The starting design is a 79-residue helical minibinder that sets its second, third and fourth helices against the anaerobic ribonucleoside-triphosphate reductase-activating protein of Exiguobacterium. All structures and outcomes described here are computed predictions, and none comes from an experiment.

Target sequence: MRLLQILADSVVDGPGLRTVVFFAGCPHHCPGCHNPDSWAVEGGEDCSVEQVIEQIQQMGSYRVTISGGEPFLQQQALSELVHALTGYDIYLFTGYRLEQLLDDTQARQILSQVDCLIDGRYIQRLHDHSLAIRGSTNQRIFNREQLQLILE

Starting binder sequence: VSELEKKAEKLIEKLAEEFKEELKKNEDEDEDEAYSRAESEVFANIEDEDAYALMIGVAAYLKGDYEKAYKYAKKILNR

Folding the sequences together gives this model.
């Protein structure tokens, strides 16, 4: 999988101290994007799922946030990572809307294994500094119960 | 057709029509901004945990996937 970074002990990417996995590559190119270096997949480094899991385990938290560019550009790698993180509390960010993912069987399988999904593109005009983990008001937060209801 | 099914159809059809009307109200918005504003207006009085499923049902309805659209409305009404 192509990754930009694995960051330990984040307090801004979800509740608690979290390990954040930043995927390389993004098709969305949002105006005012906070990380335009994420757009090119070539900007990342090639890592195996095993290497990533070893790093996550060394960082000591069972709370993982998957973000970066767009994780669903590397959907097979995302699937393998999420499966290997069984027992972790998993937050997943995507610039896609959930409606765009529901007809894809592999995407549905990935979503069934996460604890929280934050969907939607960053829209600069809708930016709101008061939001906890969202950048703009158009983004939605789905907890596990809501995801299970929707995926049934 | 059961009473639950009739209520689900009525609910989703009403929300979908309101959503279509909201999308038309400001032609100068880009597509994502228009969608977000319409969702805010149409679902303003619905709690997020119900609203997100109904939003997905409305999106399905607008694509002509009526079976999926009514399924989501039924899930919310039966909770």
């Amino acid at each position: 999988m192509r990754l930009l970074q694995i960051l330990a002990d984040s307090v801004v990417d979800g509740p608690g101290l979290r390990t954040v996995v930043f995927f390389a590559g993004c098709p969305h190119h949002c105006p005012g994007c906070h990380n335009p270096d994420s757009w090119a997949v070539e900007g990342g480094e090639d890592c195996s799922v095993e290497q990533v899991i070893e790093q996550i385990q060394q960082m000591g938290s069972y709370r993982v946030t998957i973000s970066g560019g767009e994780p669903f550009l590397q959907q097979q790698a995302l699937s393998e990572l999420v499966h290997a993180l069984t027992g972790y509390d998993i937050y997943l960010f995507t610039g896609y809307r959930l409606e765009q993912l529901l007809d894809d069987t592999q995407a549905r399988q990935i979503l069934s294994q996460v604890d929280c999904l934050i969907d939607g593109r960053y829209i600069q005009r809708l930016h709101d500094h008061s939001l906890a983990i969202r950048g703009s008001t158009n983004q939605r937060i789905f907890n596990r119960e809501q995801l299970q209801l929707i995926l049934e | 057709v059961s009473e639950l099914e009739k209520k689900a159809e009525k609910l989703i059809e009403k929300l979908a029509e309101e959503f279509k009307e909201e999308l038309k109200k400001n032609e100068d918005e880009d597509e994502d901004e228009a969608y977000s504003r319409a969702e805010s207006e149409v679902f303003a009085n619905i709690e997020d945990e119900d609203a997100y499923a109904l939003m997905i049902g409305v999106a399905a309805y607008l694509k002509g996937d009526y079976e999926k659209a009514y399924k989501y409305a039924k899930k919310i009404l039966n909770r």

Binder helix 2 presents acidic side chains to a group of loop arginines, with D32, E33 and E39 forming salt bridges to target R121, R125 and R97, respectively. On helix 3, Y52 lies against target strand residues R140 and F142, while I56 sits among target L98, E99, L102 and I150. Binder K63 and K68 pair with target D103, and helix 4 uses K71, Y72 and K75 to hydrogen-bond to the backbone at the target's C-terminal end. Each variant is compared with its parent, the best design up to that point.

Variant 1 combines E39T and E49Y, which are predicted to leave the binder on par with the parent in binding the target. Threonine gives up the salt bridge to target R97 but also removes a negative charge near target E99, and binder E31 and D32 take over the arginine. On helix 3, Y49 gains contact with target E145 and Q146. Gains and losses may cancel, and the parent is kept.

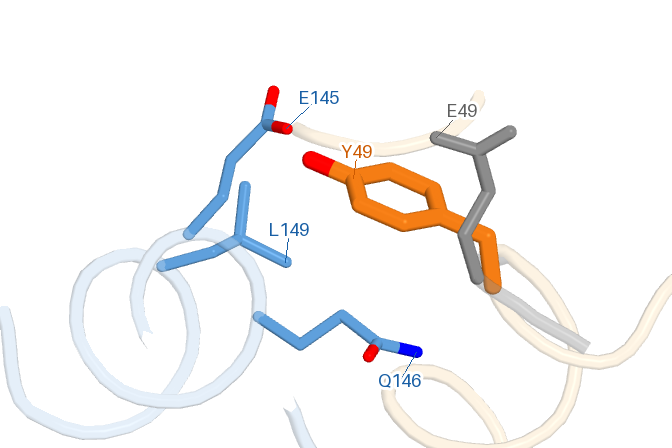
E49Y beside target E145, Q146 and L149, with the old side chain in gray, the new one in orange and target residues in blue. Only one of the repeated predictions is pictured each time, with dashes for its possible hydrogen bonds; the text goes by what most predictions agree on, which may be fewer bonds.

Variant 2, D48E, is computed to be flat for binding relative to the parent. Either acid at this helix 3 position only grazes target Q146, so the extra methylene appears to reach nothing useful. The replacement is not retained.

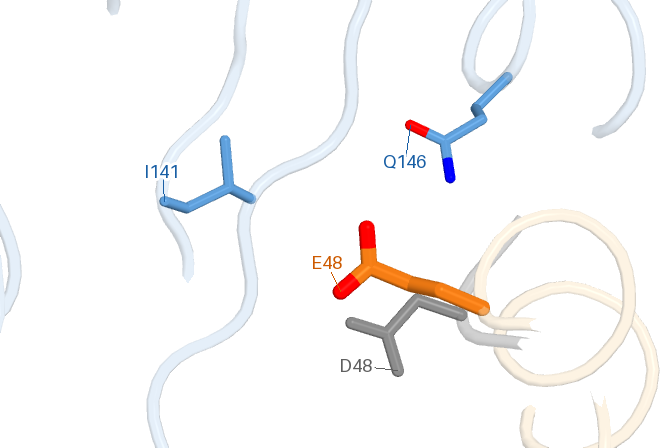
D48E with target I141 and Q146.

In variant 3, the likely effect of Y52R and M55H is weaker predicted binding. R52 still lies against target R140 and F142, but now brings a positive charge close to R140, while H55 gains a hydrogen bond to that arginine. Repulsion could outweigh the new bond, although the replacements are not tested separately. Both are dropped.

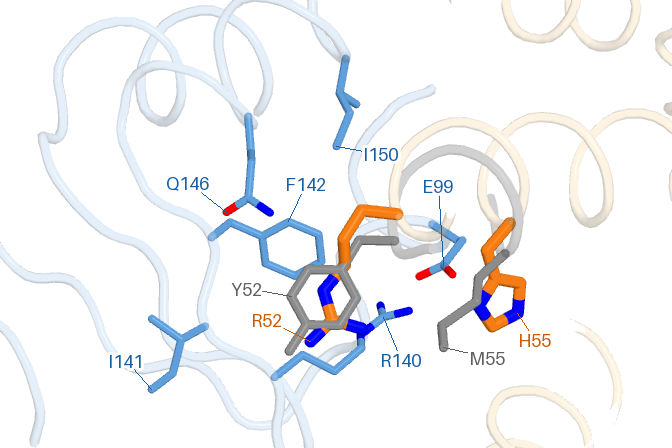
Y52R and M55H near target E99, R140 and F142.

Variant 4 carries E39D and D48T, which are not expected to change binding. The shorter acid keeps the salt bridge to target R97 and no longer sits close to target E99. Threonine, like the aspartate it replaces, merely brushes target Q146. The starting design remains the parent.

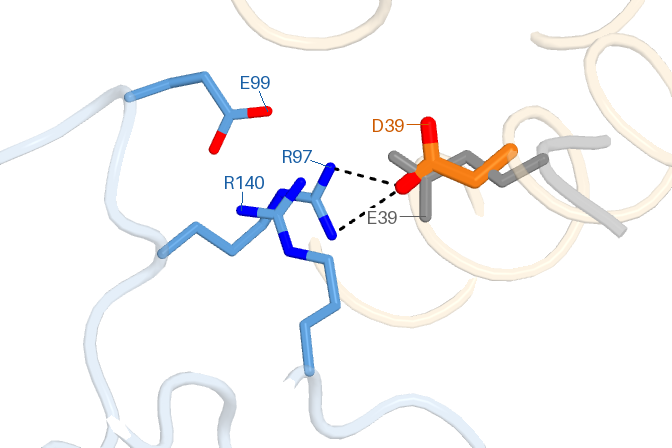
E39D with target R97, E99 and R140.

Variant 5 alters the binder by I56V and K71R, and its predicted grip on the target tightens. Valine, a carbon smaller, loses target L98 but stays against E99, L102 and I150. R71 loses the lysine's hydrogen bond to the backbone of target E152 and finds no lasting partner. Elsewhere, binder D32 replaces E39 as the partner of target R97, and binder Y35 hydrogen-bonds to target E99. The contacts at the replaced positions do not explain the gain. Both replacements are carried forward.

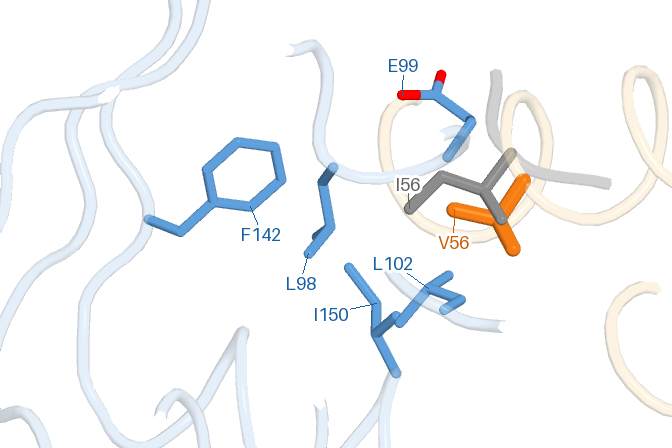
I56V among target L98, E99, L102, F142 and I150.

When A59V is introduced into this parent to give variant 6, modelled binding improves. This helix 3 position rests on target E99 before and after, while binder Y35 and V56 lose their contacts with that glutamate. The branched side chain may cover the aliphatic part of E99 more fully than a methyl group can. Variant 6 becomes the parent.

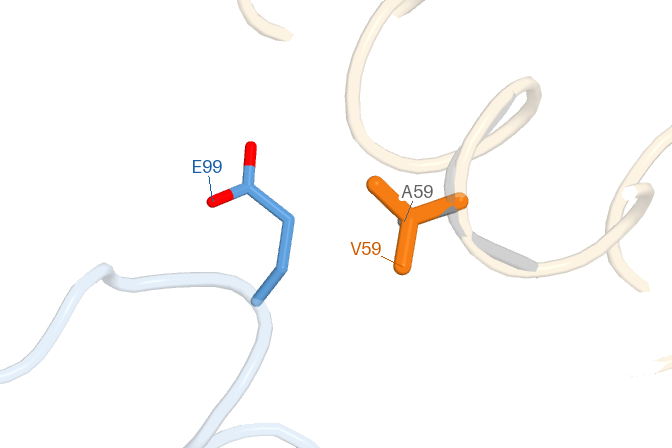
A59V next to target E99.

In variant 7, Y35Q is expected to make the binder inferior to the parent. Glutamine stays against target R97 and even adds a hydrogen bond to it. However, binder E31 and D32 lose their salt bridges to R97, and binder E29 loses its bridge to target R125. Binder E39 takes up R97, close to the like charge of target E99. The ring may help hold the arginine where the other acids can reach it, and tyrosine is retained.

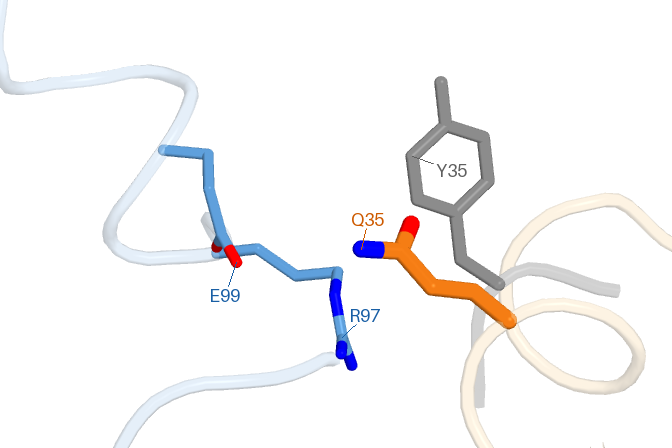
Y35Q with target R97 and E99.

Variant 8, A53R, is computed to be strongly negative for binding. The parent's alanine on helix 3 lies just within reach of target L149 and I150. The variant cannot be placed reliably on the target, so its contacts are unknown, but a long, charged side chain plausibly suits this nonpolar patch poorly. It is discarded.

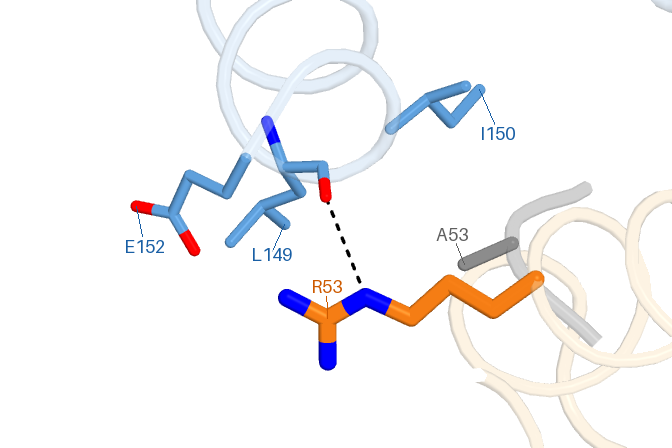
A53R in relation to target L149, I150 and E152.

The likely effect of A53I and Y72L, in variant 9, is stronger predicted binding. Isoleucine settles against target Q146 and L149, in a region that alanine scarcely reaches. On helix 4, L72 exchanges the tyrosine's contact with target I150, including a backbone hydrogen bond, for contact with L149. Better nonpolar enclosure of that leucine may more than repay the lost bond and a lost salt bridge between binder K68 and target D103. Neither replacement can be credited alone, and both enter the parent.

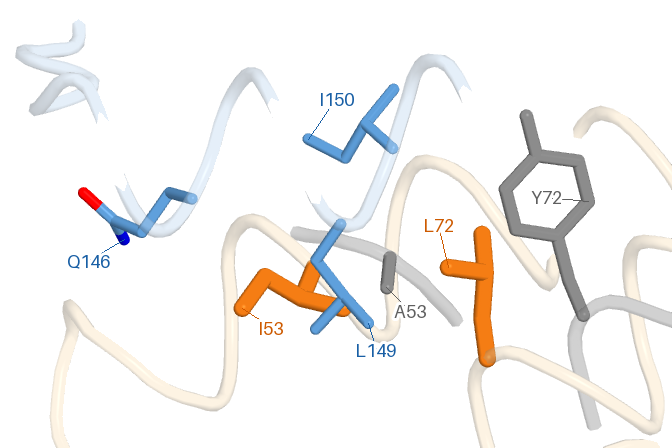
A53I and Y72L around target Q146, L149 and I150.

Variant 10 carries E29L and M55A, which are predicted to hurt binding severely. In the parent, loop residue E29 forms a salt bridge with target R125, and M55 lightly touches target E99 and R140. No dependable arrangement of the complex emerges for the variant. The lost charge, the lost bulk on helix 3, or both could be responsible, and neither replacement is kept.

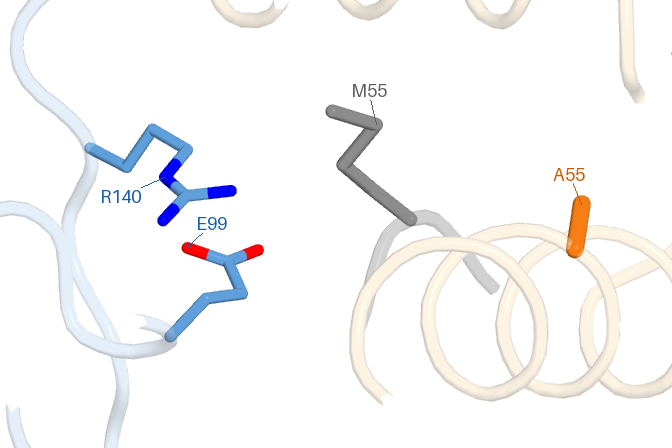
M55A near target E99 and R140, with the variant superimposed on the parent's pose.

Variant 11 alters the binder by Y52D and K74R, and its modelled grip stays about as it was. Aspartate keeps contact with target R140 and F142 but loses I141. Position 74 on helix 4 has no persistent contact with the target as either lysine or arginine. The parent is unchanged.

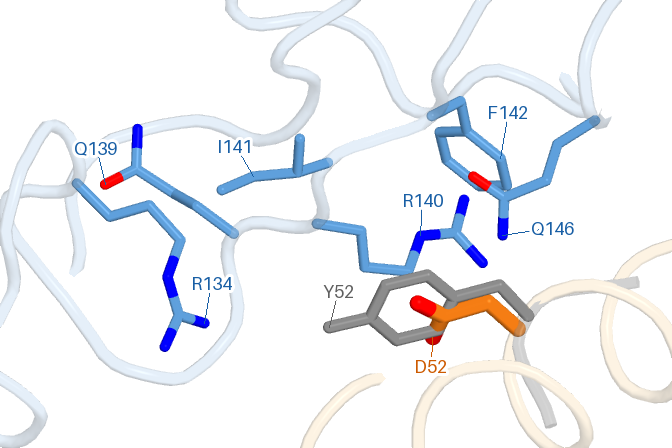
Y52D with target R134, R140, I141 and F142.

When Y52D is introduced alone, in variant 12, predicted binding again holds steady. The same contact with target I141 is lost, and binder I53 again extends to target I150. The aromatic ring thus appears dispensable, perhaps because a negative charge near target R140 compensates for the smaller surface, although no salt bridge is seen. The parent keeps its tyrosine.

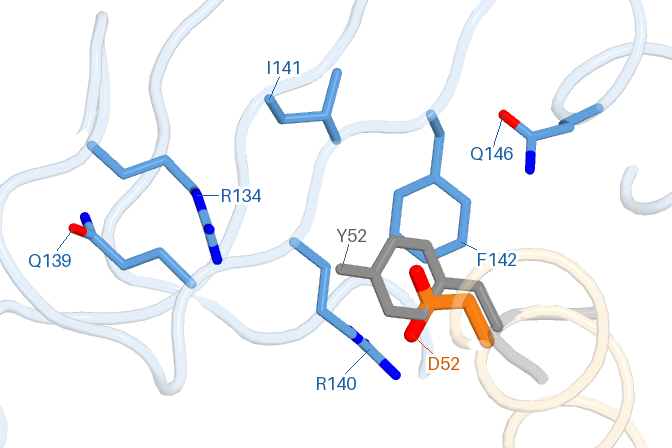
Y52D alone, alongside target Q139, R140, I141 and F142.

In variant 13, Y35D and M55Y are predicted to make the binder far inferior to the parent. Y55 gains contact with target E99, but D35 no longer holds target R97, and the salt bridges from binder E31 and D32 to that arginine disappear. The resemblance to Y35Q suggests that position 35 contributes through its ring, which an opposite charge does not replace, though M55Y may share in the loss. Both are dropped.

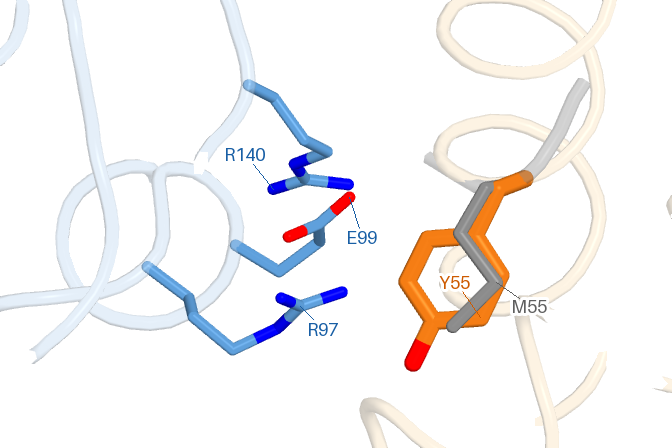
M55Y with target R97, E99 and R140.

Variant 14, combining Y52L with the reversion L72Y, is computed to be negative for binding. L52 keeps target R140 and F142 but loses I141. Y72 regains its hydrogen bond to the backbone of target I150 while leaving L149, and binder R71 loses its bond to the L149 backbone. The tolerance of Y52D points toward position 72, but leucine lacks the charge that may help aspartate, so the cause remains open. The parent stands.

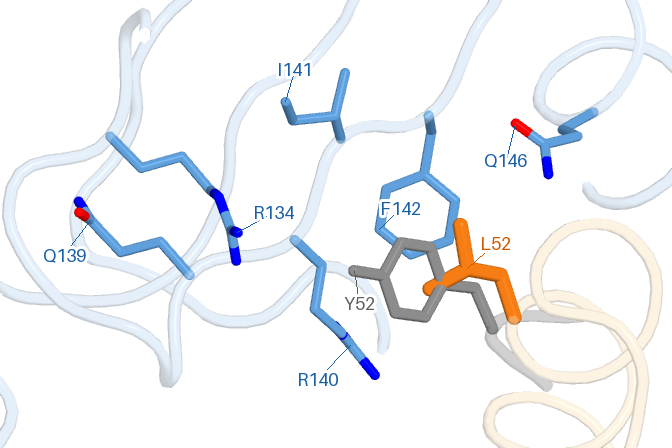
Y52L near target R140, I141 and F142.

The likely effect of K68R and R79E, in variant 15, is that predicted binding becomes neither stronger nor weaker. The parent's K68 sits near the like charge of target R108, whereas arginine hydrogen-bonds to the backbone of target I150. Binder E39 meanwhile loses a salt bridge to target R140, possibly offsetting that bond. The binder's terminal position 79 has no stable partner with either charge. Neither replacement is adopted.

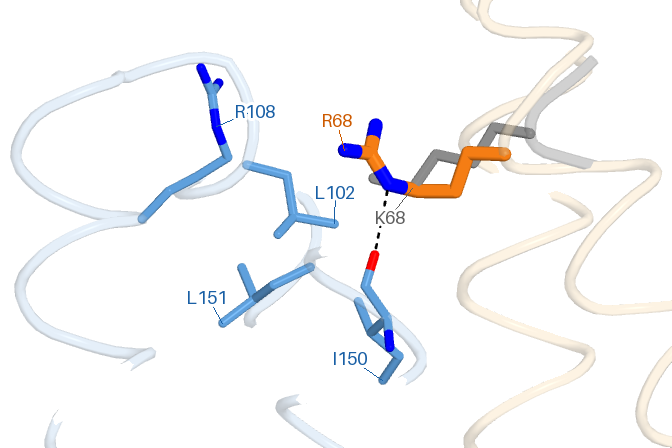
K68R with target L102, R108, I150 and L151.

Variant 16 carries I53L and V56A, which are expected to hurt binding. Leucine keeps target L149 and trades Q146 for I150, while alanine keeps target I150 but no longer reaches E99. The backbone hydrogen bond between binder E49 and target Q146 also goes. Helix 3 may fit less closely without its β-branched side chains at these positions, and the parent keeps I53 and V56.

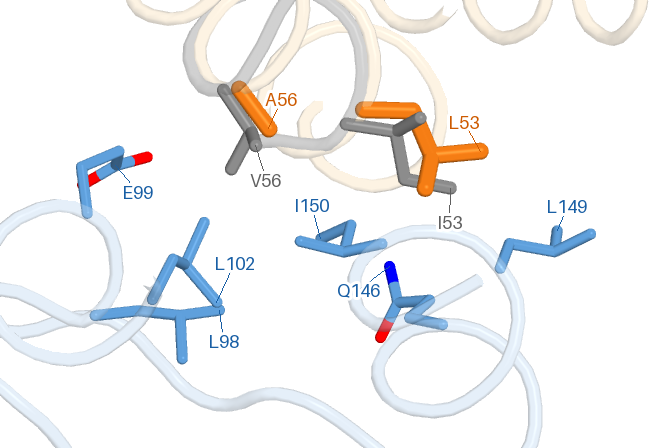
I53L and V56A facing target E99, Q146, L149 and I150.

Variant 17 alters the binder by E39Q and R71K, leaving its predicted grip essentially unchanged. Glutamine exchanges the salt bridge to target R140 for a neutral contact with it and a hydrogen bond to the backbone of target N138. In this parent, R71 engages target L149 and E152. Lysine loses L149 but preserves the salt bridge and backbone bond to E152, which may be sufficient. The variant is not carried forward.

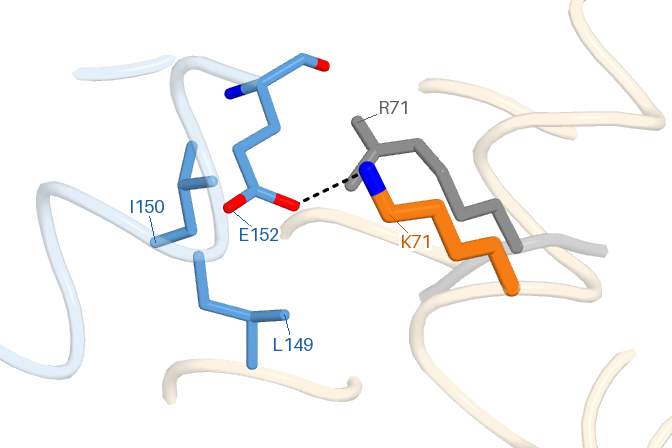
R71K with target L149, I150 and E152.

When V56L and R71K are introduced together, in variant 18, modelled binding declines. Leucine adds contact with target L98, but binder L72 comes away from target L149, and K71 this time lacks the salt bridge to target E152. Since R71K is tolerated in variant 17, the larger residue at 56 is the likelier cause, perhaps by disturbing the seating of helix 4. The parent is kept.

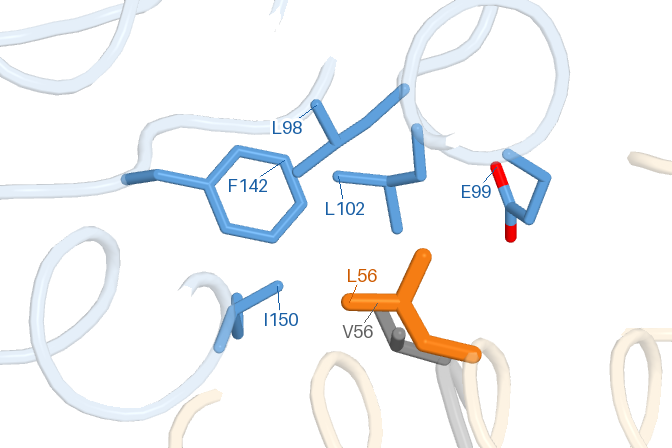
V56L among target L98, E99, L102, F142 and I150.

In variant 19, D32L is predicted to leave the binder inferior to the parent. Leucine still lies against target R121 but cannot reproduce the aspartate's salt bridges to R97 and R121. Neighboring binder residues D30 and E31 lose their bridges as well, suggesting that this charge helps organize the surrounding network. The replacement is rejected.

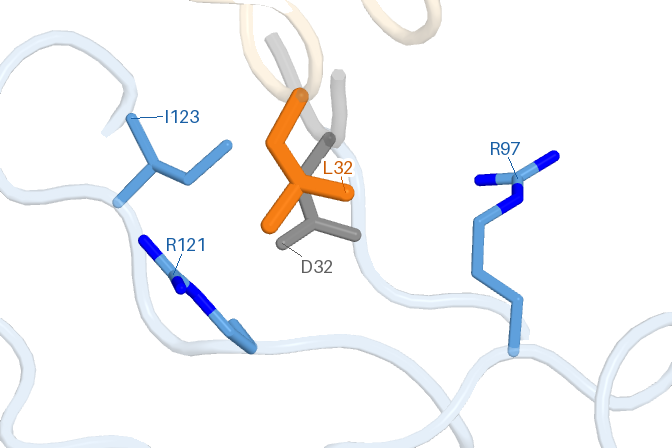
D32L with target R97, R121 and I123.

The best design overall is variant 9, which carries A53I, I56V, A59V, K71R and Y72L. It is predicted to bind far better than the starting design, and its interface is modelled with confidence.

Final binder sequence: VSELEKKAEKLIEKLAEEFKEELKKNEDEDEDEAYSRAESEVFANIEDEDAYILMVGVVAYLKGDYEKAYRLAKKILNR

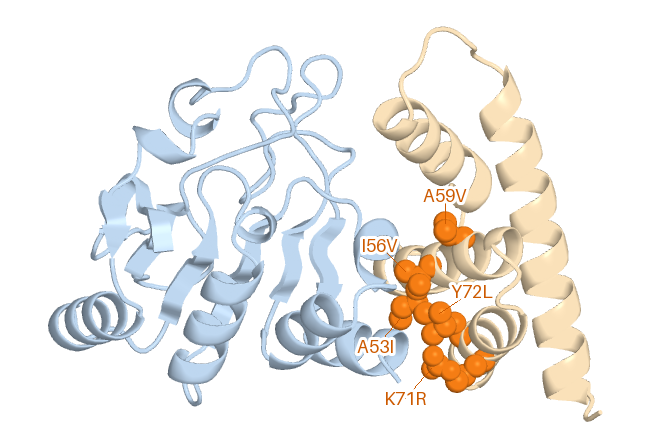
The final complex, with the target in pale blue, the binder in pale orange and side chains that differ from the start as orange spheres.

Against this target, the predictions favor an acidic stretch at binder positions 29 to 33 facing target R97, R121 and R125, with aspartate at 32 and the ring of Y35 against R97. Along helix 3 they favor closely sized, β-branched nonpolar residues: I53 against target Q146 and L149, V56 against target E99 and I150, and V59 against target E99. Binder L72 adds cover over target L149, while basic residues at 63 and 71 meet target D103 and E152. Binder positions 39, 48, 49, 68, 74 and 79 tolerate the replacements tried, and 52 accepts tyrosine or aspartate.

The predictions disfavor arginine at 53, loss of the ring at 35 and a nonpolar substitute for the acid at 32. With less certainty, because the evidence comes from paired replacements, they also disfavor a positive charge at 52, side chains larger or smaller than valine at 56, tyrosine at 72, and removing the acid at 29 together with the bulk at 55.